Substitutions in an antibody Fv modelled against ribosomal protein bL12

The target was the bacterial large ribosomal subunit protein bL12: MSNEQTPVEVPDRFKALVDSIEKLSVLDLAELVKVLEAKFGVSAAAPVAMAAPAAGVVSAGDVVEEKSSFNVELAEAGPNKIAVIKAVREVTGKGLKDAKDLVDSAPKVLKEGATKQEAEEMKKKLEEAGAKVNLK

The starting Fv, numbered sequentially along each chain, was: VH: EVQLVQSGAEVKKPGASVKVSCKASGYSLTFAFIHWVRQAPGQGLEWIGYIQLYLGQTTYRRKFQGRVTMTADTSTSTVYMELSSLRSEDTAVYYCARNRPGISPGTLAYWGQGTLVTVSS VL: DVQVTQSPSSLSASVGDRVTITCRSSQSLDEDLSGYELSWYLHKPGKAPQLLIYEASNRASGVPDRFSGSGSGTDFTLTISSLQPEDFATYYCQQDDDNISTFGQGTKVEIK

In silico complex, binder last:
Amino acid sequence: MSNEQTPVEVPDRFKALVDSIEKLSVLDLAELVKVLEAKFGVSAAAPVAMAAPAAGVVSAGDVVEEKSSFNVELAEAGPNKIAVIKAVREVTGKGLKDAKDLVDSAPKVLKEGATKQEAEEMKKKLEEAGAKVNLK
Amino acid sequence: EVQLVQSGAEVKKPGASVKVSCKASGYSLTFAFIHWVRQAPGQGLEWIGYIQLYLGQTTYRRKFQGRVTMTADTSTSTVYMELSSLRSEDTAVYYCARNRPGISPGTLAYWGQGTLVTVSS
Amino acid sequence: DVQVTQSPSSLSASVGDRVTITCRSSQSLDEDLSGYELSWYLHKPGKAPQLLIYEASNRASGVPDRFSGSGSGTDFTLTISSLQPEDFATYYCQQDDDNISTFGQGTKVEIK
Repeated sequence: MSNEQTPVEVPDRFKALVDSIEKLSVLDLAELVKVLEAKFGVSAAAPVAMAAPAAGVVSAGDVVEEKSSFNVELAEAGPNKIAVIKAVREVTGKGLKDAKDLVDSAPKVLKEGATKQEAEEMKKKLEEAGAKVNLK
Repeated sequence: EVQLVQSGAEVKKPGASVKVSCKASGYSLTFAFIHWVRQAPGQGLEWIGYIQLYLGQTTYRRKFQGRVTMTADTSTSTVYMELSSLRSEDTAVYYCARNRPGISPGTLAYWGQGTLVTVSS
Repeated sequence: DVQVTQSPSSLSASVGDRVTITCRSSQSLDEDLSGYELSWYLHKPGKAPQLLIYEASNRASGVPDRFSGSGSGTDFTLTISSLQPEDFATYYCQQDDDNISTFGQGTKVEIK
């Protein structure tokens, strides 16, 4: 992953992969994909709502790319267990003993169904305390 | 710097309700716990409960369960405590207080200025 | 709910005296968590309470080093090594247990 926003959009492979057409998806994609095309305006994809109205009618393909919800898993407490316990209390609202029990039973899912922003904020807080966190 | 600014004094009759606001500002409030503590004249500090802003989760001391409601408006970073069915013994200065990030959520590091609520006939 | 009892309920002292206040809670946490939920506050009439000590022994920012906290298990102590004029106030300990906080009844320190 690069910090720089690479304007490189479509790898051939997708293009290349062109996949898809061509291929493309996987890796790159992330890429920016779509830089959201942003700048370019979401030229390509239609909003999901249009693409997949419930009921098994599938058009425009599934929006498979980015999950909109995540489970936040405490994978390891790291060397400073007490700091992680306090961070777990902060993000889960649990009491000190319950938070200790959660940390002692790592790996453990602390939150199911978090939004991307929530999951990243929780992950940041926990990692600042020294924990290893997975977002699934 | 974290600051907590509370609404002004209130005078109420027995049986009424009061809603005190506490506007928080300063560092990130995402995982903040906002507690409420009161002190009646001549008495010690009495903890009422808290609300955690991120989850909206509340915990109240059993004595207040059923009479207190804490809510938050995250868009304005304001927490409210409403106490219903007021009695004269609810006359007190009500404080909001907040934990400091990185230490126990129950540790009350920052305090509002207090709101006097007087309940009299 | 945990019971929290301070001793003494009041005391008279002179500037320069060493003052000790004790706090006893009815429940003890696991040894490796002892004290992490115990705090001390100073409260003067007309002002908001002020955090003095958190996690049993850590001074809060800006608190003079004449204040110290100690203890573990169920018994905790606040010590003021040399009382100053601004230290005449009421002091409270607070124990959090299972997200329920309880204050002690307070210790009023008065000028002799």

All structures and binding outcomes described here were predicted by computer, and none was measured.

The first design combined VH Tyr50Trp with VL Leu33Glu. The tyrosine had grazed target Gly93, while the leucine lay against target Leu96 and Lys100. Predicted binding was essentially unchanged, and the starting Fv remained the current lead. Both new residues kept the same neighbors, and added contacts from VH Gln57 and VL Tyr36 brought no net advantage.

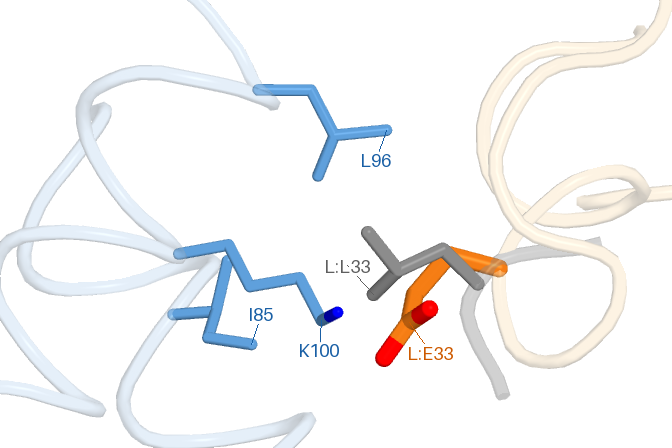
VL Leu33Glu beside target Ile85, Leu96 and Lys100, with the old side chain gray, the new one orange and target residues blue. Here and below, any dashes link polar atoms that lie close in one sampled model; the text counts only contacts that most of the models share.

VH Tyr54Lys/VL Tyr36Trp replaced tyrosines that rested on target Glu118 and Ile82, respectively. This design was about as likely to bind, by the model, and was not retained. The lysine found no stable partner, whereas the tryptophan covered target Ile82, Ile85 and Leu96, so a loss at one site may have offset a gain at the other.

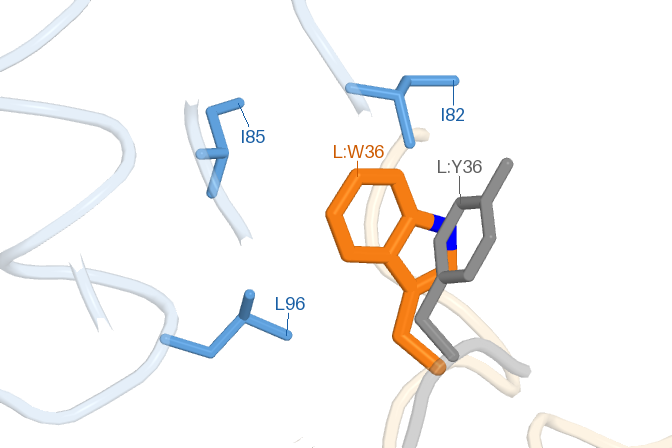
VL Tyr36Trp with target Ile82, Ile85 and Leu96.

In VH Tyr54Phe/VL Glu37Leu, the tyrosine on target Glu118 was changed along with a glutamate that formed a salt bridge to target Arg89 and touched Leu96. The pair was predicted to strengthen binding and became the current lead. The phenylalanine reached target Met122 as well as Glu118, and the leucine kept the Leu96 contact without the salt bridge. Less polar side chains plausibly suited the target's methionine and leucine, although neither substitution was tested alone.

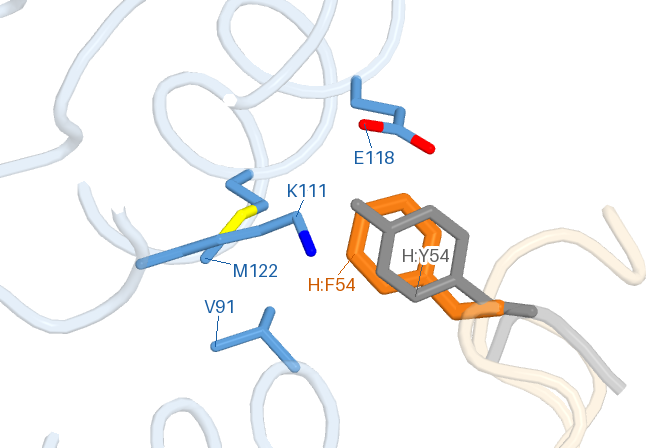
VH Tyr54Phe with target Val91, Lys111, Glu118 and Met122.

VH Tyr50Arg/VL Glu55Asp altered the tyrosine bordering target Gly93 and a glutamate paired with target Lys86. The result was a poorer predicted binder. The arginine placed positive charge near target Arg89, and the shorter aspartate scarcely reached Lys86. VL Asn99 also lost its hydrogen bonds to the target. Either charge repulsion or the broken salt bridge could have been responsible.

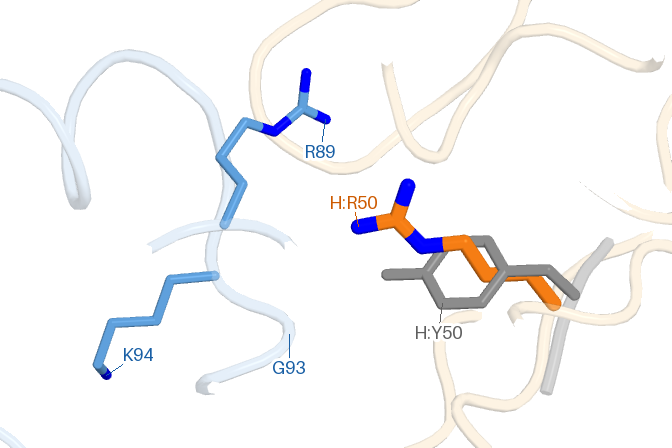
VH Tyr50Arg with target Arg89, Gly93 and Lys94.

The single substitution VH Phe54Lys removed the ring lying across target Glu118 and Met122. It was computed to be unfavorable. Despite the nearby negative charge, the lysine made no lasting contact, suggesting that this site rewarded packing over charge complementarity.

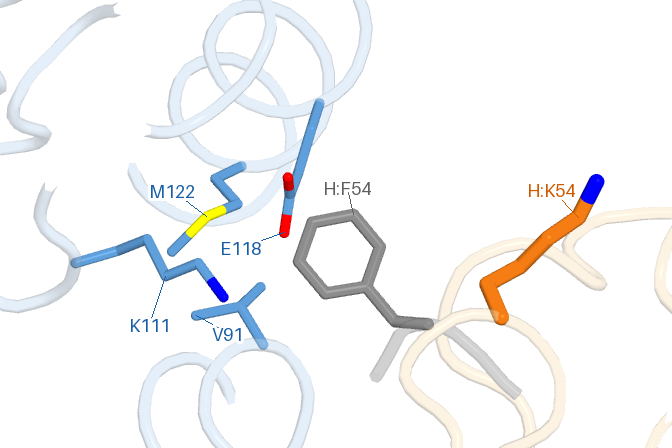
VH Phe54Lys with target Val91, Lys111, Glu118 and Met122.

VL Asp96Glu lengthened an acidic side chain that formed a salt bridge with target Arg89. This was expected to enhance affinity, and the design became the current lead. The same bridge persisted, so the contacts alone did not explain the gain. The extra methylene may have let the carboxylate meet the arginine with better geometry.

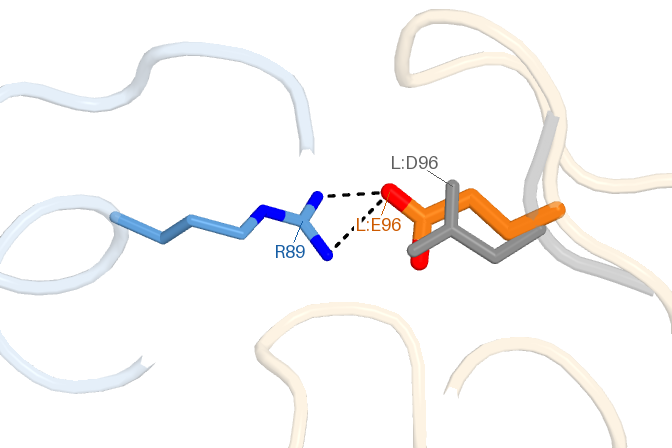
VL Asp96Glu with target Arg89.

VH Phe54Leu/VL Ser61Asp exchanged the ring on target Glu118 and Met122, together with a serine that had no regular target partner. Predicted binding weakened sharply. The leucine held only Met122, VH Phe31 lost its packing against target Glu90, and the aspartate remained unengaged. Hydrophobicity without a broad ring may have been insufficient at VH position 54, though an effect of the added charge could not be excluded.

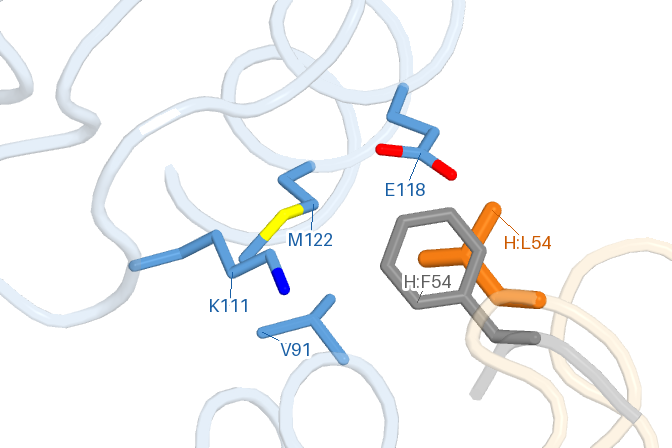
VH Phe54Leu with target Val91, Lys111, Glu118 and Met122.

VL Leu33Met/Glu55Tyr changed the leucine against target Leu96 and Lys100 and the glutamate bridging to target Lys86. By the model, this design was far less likely to bind. The Fv shifted on the target, leaving the methionine on Ile82 and the tyrosine only brushing Lys86. VL Ser34 gained a hydrogen bond to that lysine, but VL Leu37 parted from target Leu96. Lost charge pairing and lost nonpolar packing may both have contributed.

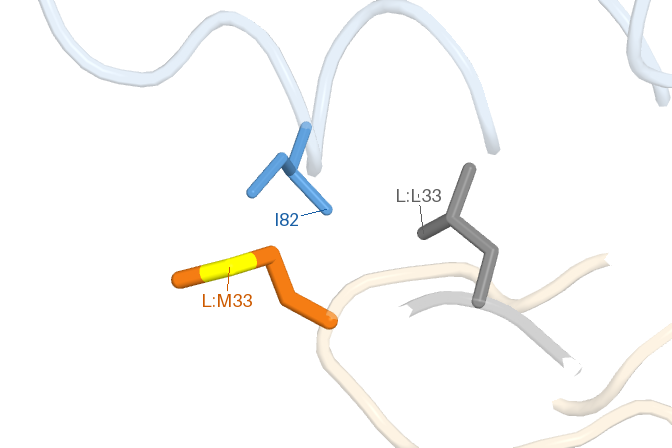
VL Leu33Met with target Ile82.

Within the third VH binding loop, Asn99Asp/Ile103Gly replaced an asparagine without a consistent target contact and an isoleucine that skimmed target Lys86 and Glu90. The combination was expected to reduce affinity. The aspartate found no partner, and the glycine only grazed Glu90. Some packing appeared elsewhere, but contacts from VH Thr30, VH Phe31 and VL Asn99 were lost. A new charge or a more flexible backbone might have unsettled the loop.

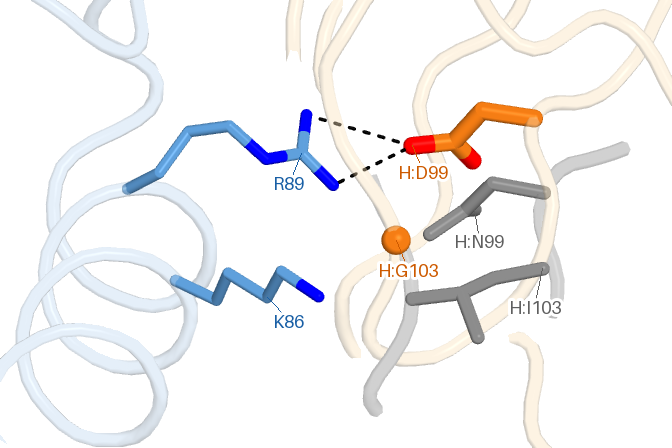
VH Asn99Asp/Ile103Gly with target Lys86 and Arg89.

VH Pro101Leu/VL Leu29Ile involved a proline at the fringe of target Glu90 and Lys125 and a leucine with no persistent contact. It gave a poorer predicted binder. Contacts at both positions were unchanged, but VH Thr30 left target Glu121 and VH Phe31 left Met122. The cost was probably indirect, perhaps through altered loop shape.

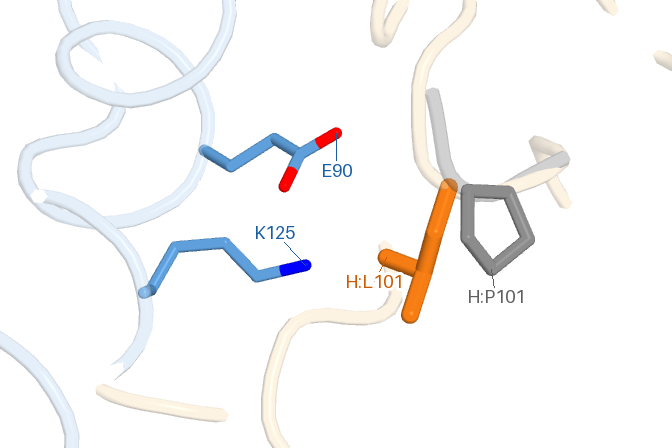
VH Pro101Leu with target Glu90 and Lys125.

VH Tyr50Phe/VL Tyr36Leu replaced two tyrosines, the first lightly touching target Gly93 and the second lacking a steady contact in the current lead. The design was a better predicted binder and was carried forward. The phenylalanine stayed clear of the target, while the leucine settled against target Ile82, as did VL Leu33. VH Gln57 gained a hydrogen bond to the backbone of target Gly93. A closer aliphatic cluster was one plausible explanation, but the two substitutions could not be credited separately.

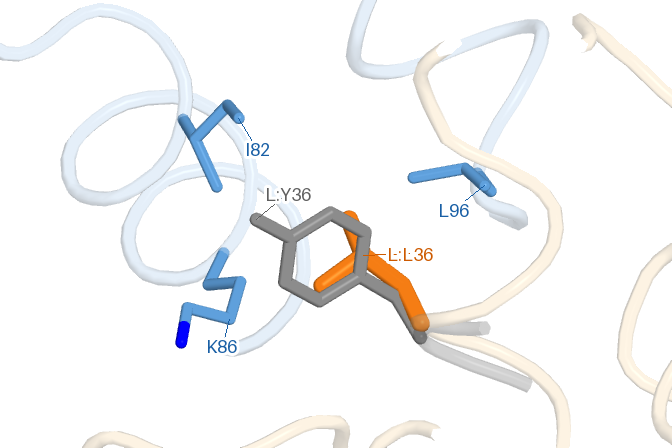
VL Tyr36Leu with target Ile82, Lys86 and Leu96.

VH Gln57Ser shortened the side chain that lay against target Gly93 and bonded to its backbone. The change was computed to be neutral and was not kept. The serine lost both interactions while VH Gln52 gained packing on Gly93, suggesting that they were dispensable or readily compensated.

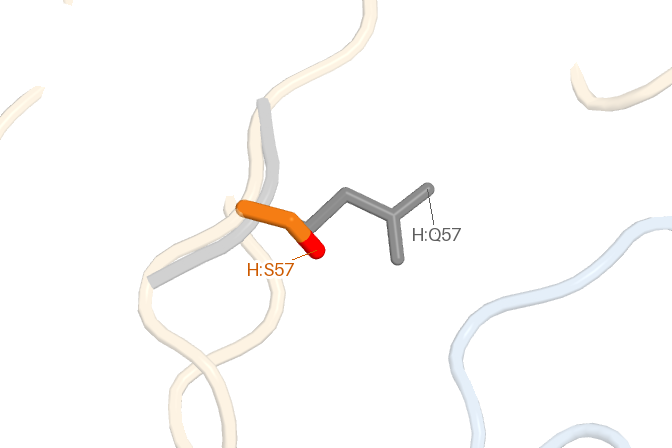
VH Gln57Ser, with no target residue near enough to be shown.

VL Leu33Tyr/Glu55Tyr put aromatic rings in place of the leucine spanning target Ile82, Leu96 and Lys100 and the glutamate paired with target Lys86. Binding was predicted to weaken. The tyrosines touched the same target residues, but the salt bridge was gone, the Fv moved, and VL Leu36 lost target Ile82. Packing against Lys86 seemed a poor replacement for pairing with its charge, although the added bulk at VL position 33 may also have mattered.

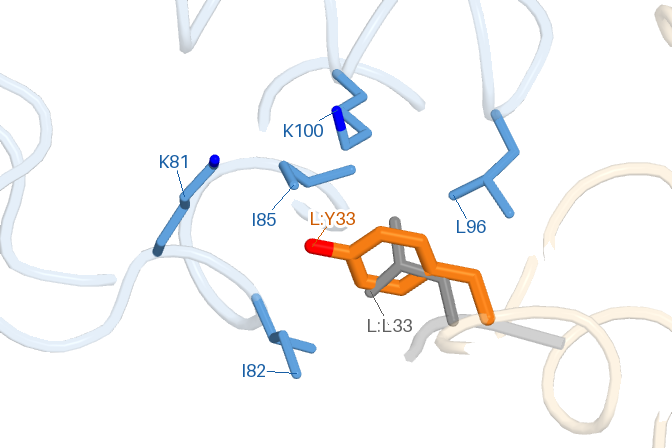
VL Leu33Tyr with target Lys81, Ile82, Ile85, Leu96 and Lys100.

VH Gln57Asn/VL Asn99Gln resized two amides that hydrogen-bonded to the backbone of target Gly93, the second also bonding to Arg89. Expected affinity stayed about the same, and the current lead stood. The new asparagine merely brushed target Thr92. The glutamine kept the Gly93 bond and traded Arg89 for packing on target Lys94 and Gly95, which may have balanced the losses.

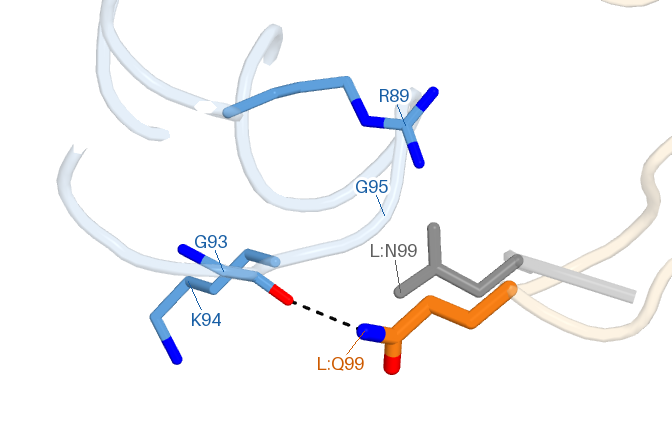
VL Asn99Gln with target Arg89, Gly93, Lys94 and Gly95.

VL Asp32Glu extended a residue that had no stable contact with the target. It made no appreciable difference to predicted binding and was not adopted. The glutamate was equally unengaged, consistent with a conservative change outside the contact surface.

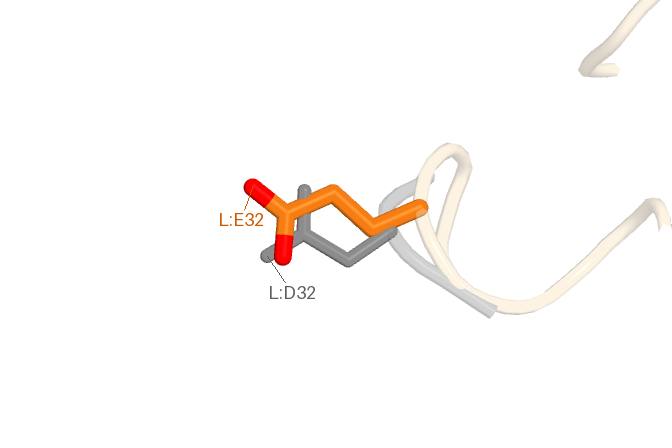
VL Asp32Glu, with no target residue close enough to appear.

VH Pro105Met replaced a proline lying against target Arg89. The model made this design less likely to bind. The methionine still touched Arg89, and VH Thr30 gained a hydrogen bond to target Glu121, so the contacts did not account for the decline. The rigid proline may have helped to hold the loop in shape.

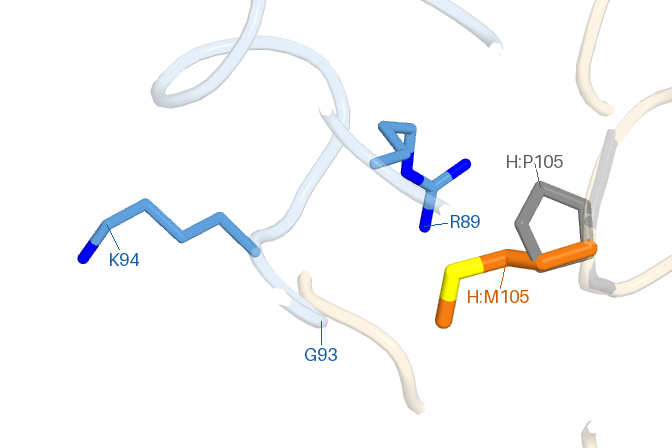
VH Pro105Met with target Arg89, Gly93 and Lys94.

VH Phe31Tyr/Phe54Val changed one ring nestled among target Glu90, Val91, Glu121, Met122 and Lys125, and another on Glu118 and Met122. The pair was computed to be unfavorable. The tyrosine hydrogen-bonded to the Met122 backbone but retained packing only with Val91, and the valine had no steady contact. One new polar bond probably could not repay so much lost packing.

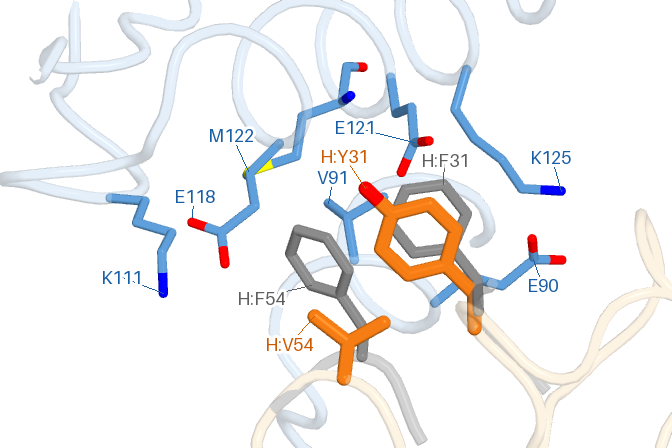
VH Phe31Tyr/Phe54Val with target Glu90, Val91, Lys111, Glu118, Glu121, Met122 and Lys125.

The best design overall carried VH Tyr50Phe/Tyr54Phe and VL Tyr36Leu/Glu37Leu/Asp96Glu, and was a far better predicted binder than the starting Fv. Its sequence was: VH: EVQLVQSGAEVKKPGASVKVSCKASGYSLTFAFIHWVRQAPGQGLEWIGFIQLFLGQTTYRRKFQGRVTMTADTSTSTVYMELSSLRSEDTAVYYCARNRPGISPGTLAYWGQGTLVTVSS VL: DVQVTQSPSSLSASVGDRVTITCRSSQSLDEDLSGLLLSWYLHKPGKAPQLLIYEASNRASGVPDRFSGSGSGTDFTLTISSLQPEDFATYYCQQEDDNISTFGQGTKVEIK

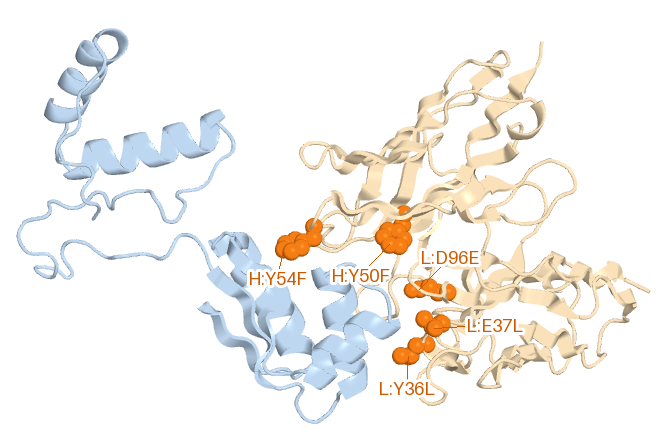
The final complex, with the target pale blue, the binder pale orange and side chains that differ from the start as orange spheres.

Taken together, the predictions favored two nonpolar patches supported by specific charge pairs. Phenylalanines at VH positions 31 and 54 covered the helical target surface around Val91, Glu118 and Met122, while leucines at VL positions 33, 36 and 37 covered target Ile82 and Leu96. Glutamates at VL positions 55 and 96 paired with target Lys86 and Arg89, respectively. Single substitutions supported VH Phe54, VH Pro105 and VL Glu96 most directly, and the other preferences rested on combined changes. VH position 57 and VL position 32 tolerated variation, and VL position 33 accepted glutamate in one pairing. The predictions argued against non-aromatic residues in place of VH Phe54, positive charge beside target Arg89, shortening or neutralizing VL Glu55, and removing the prolines of the third VH binding loop.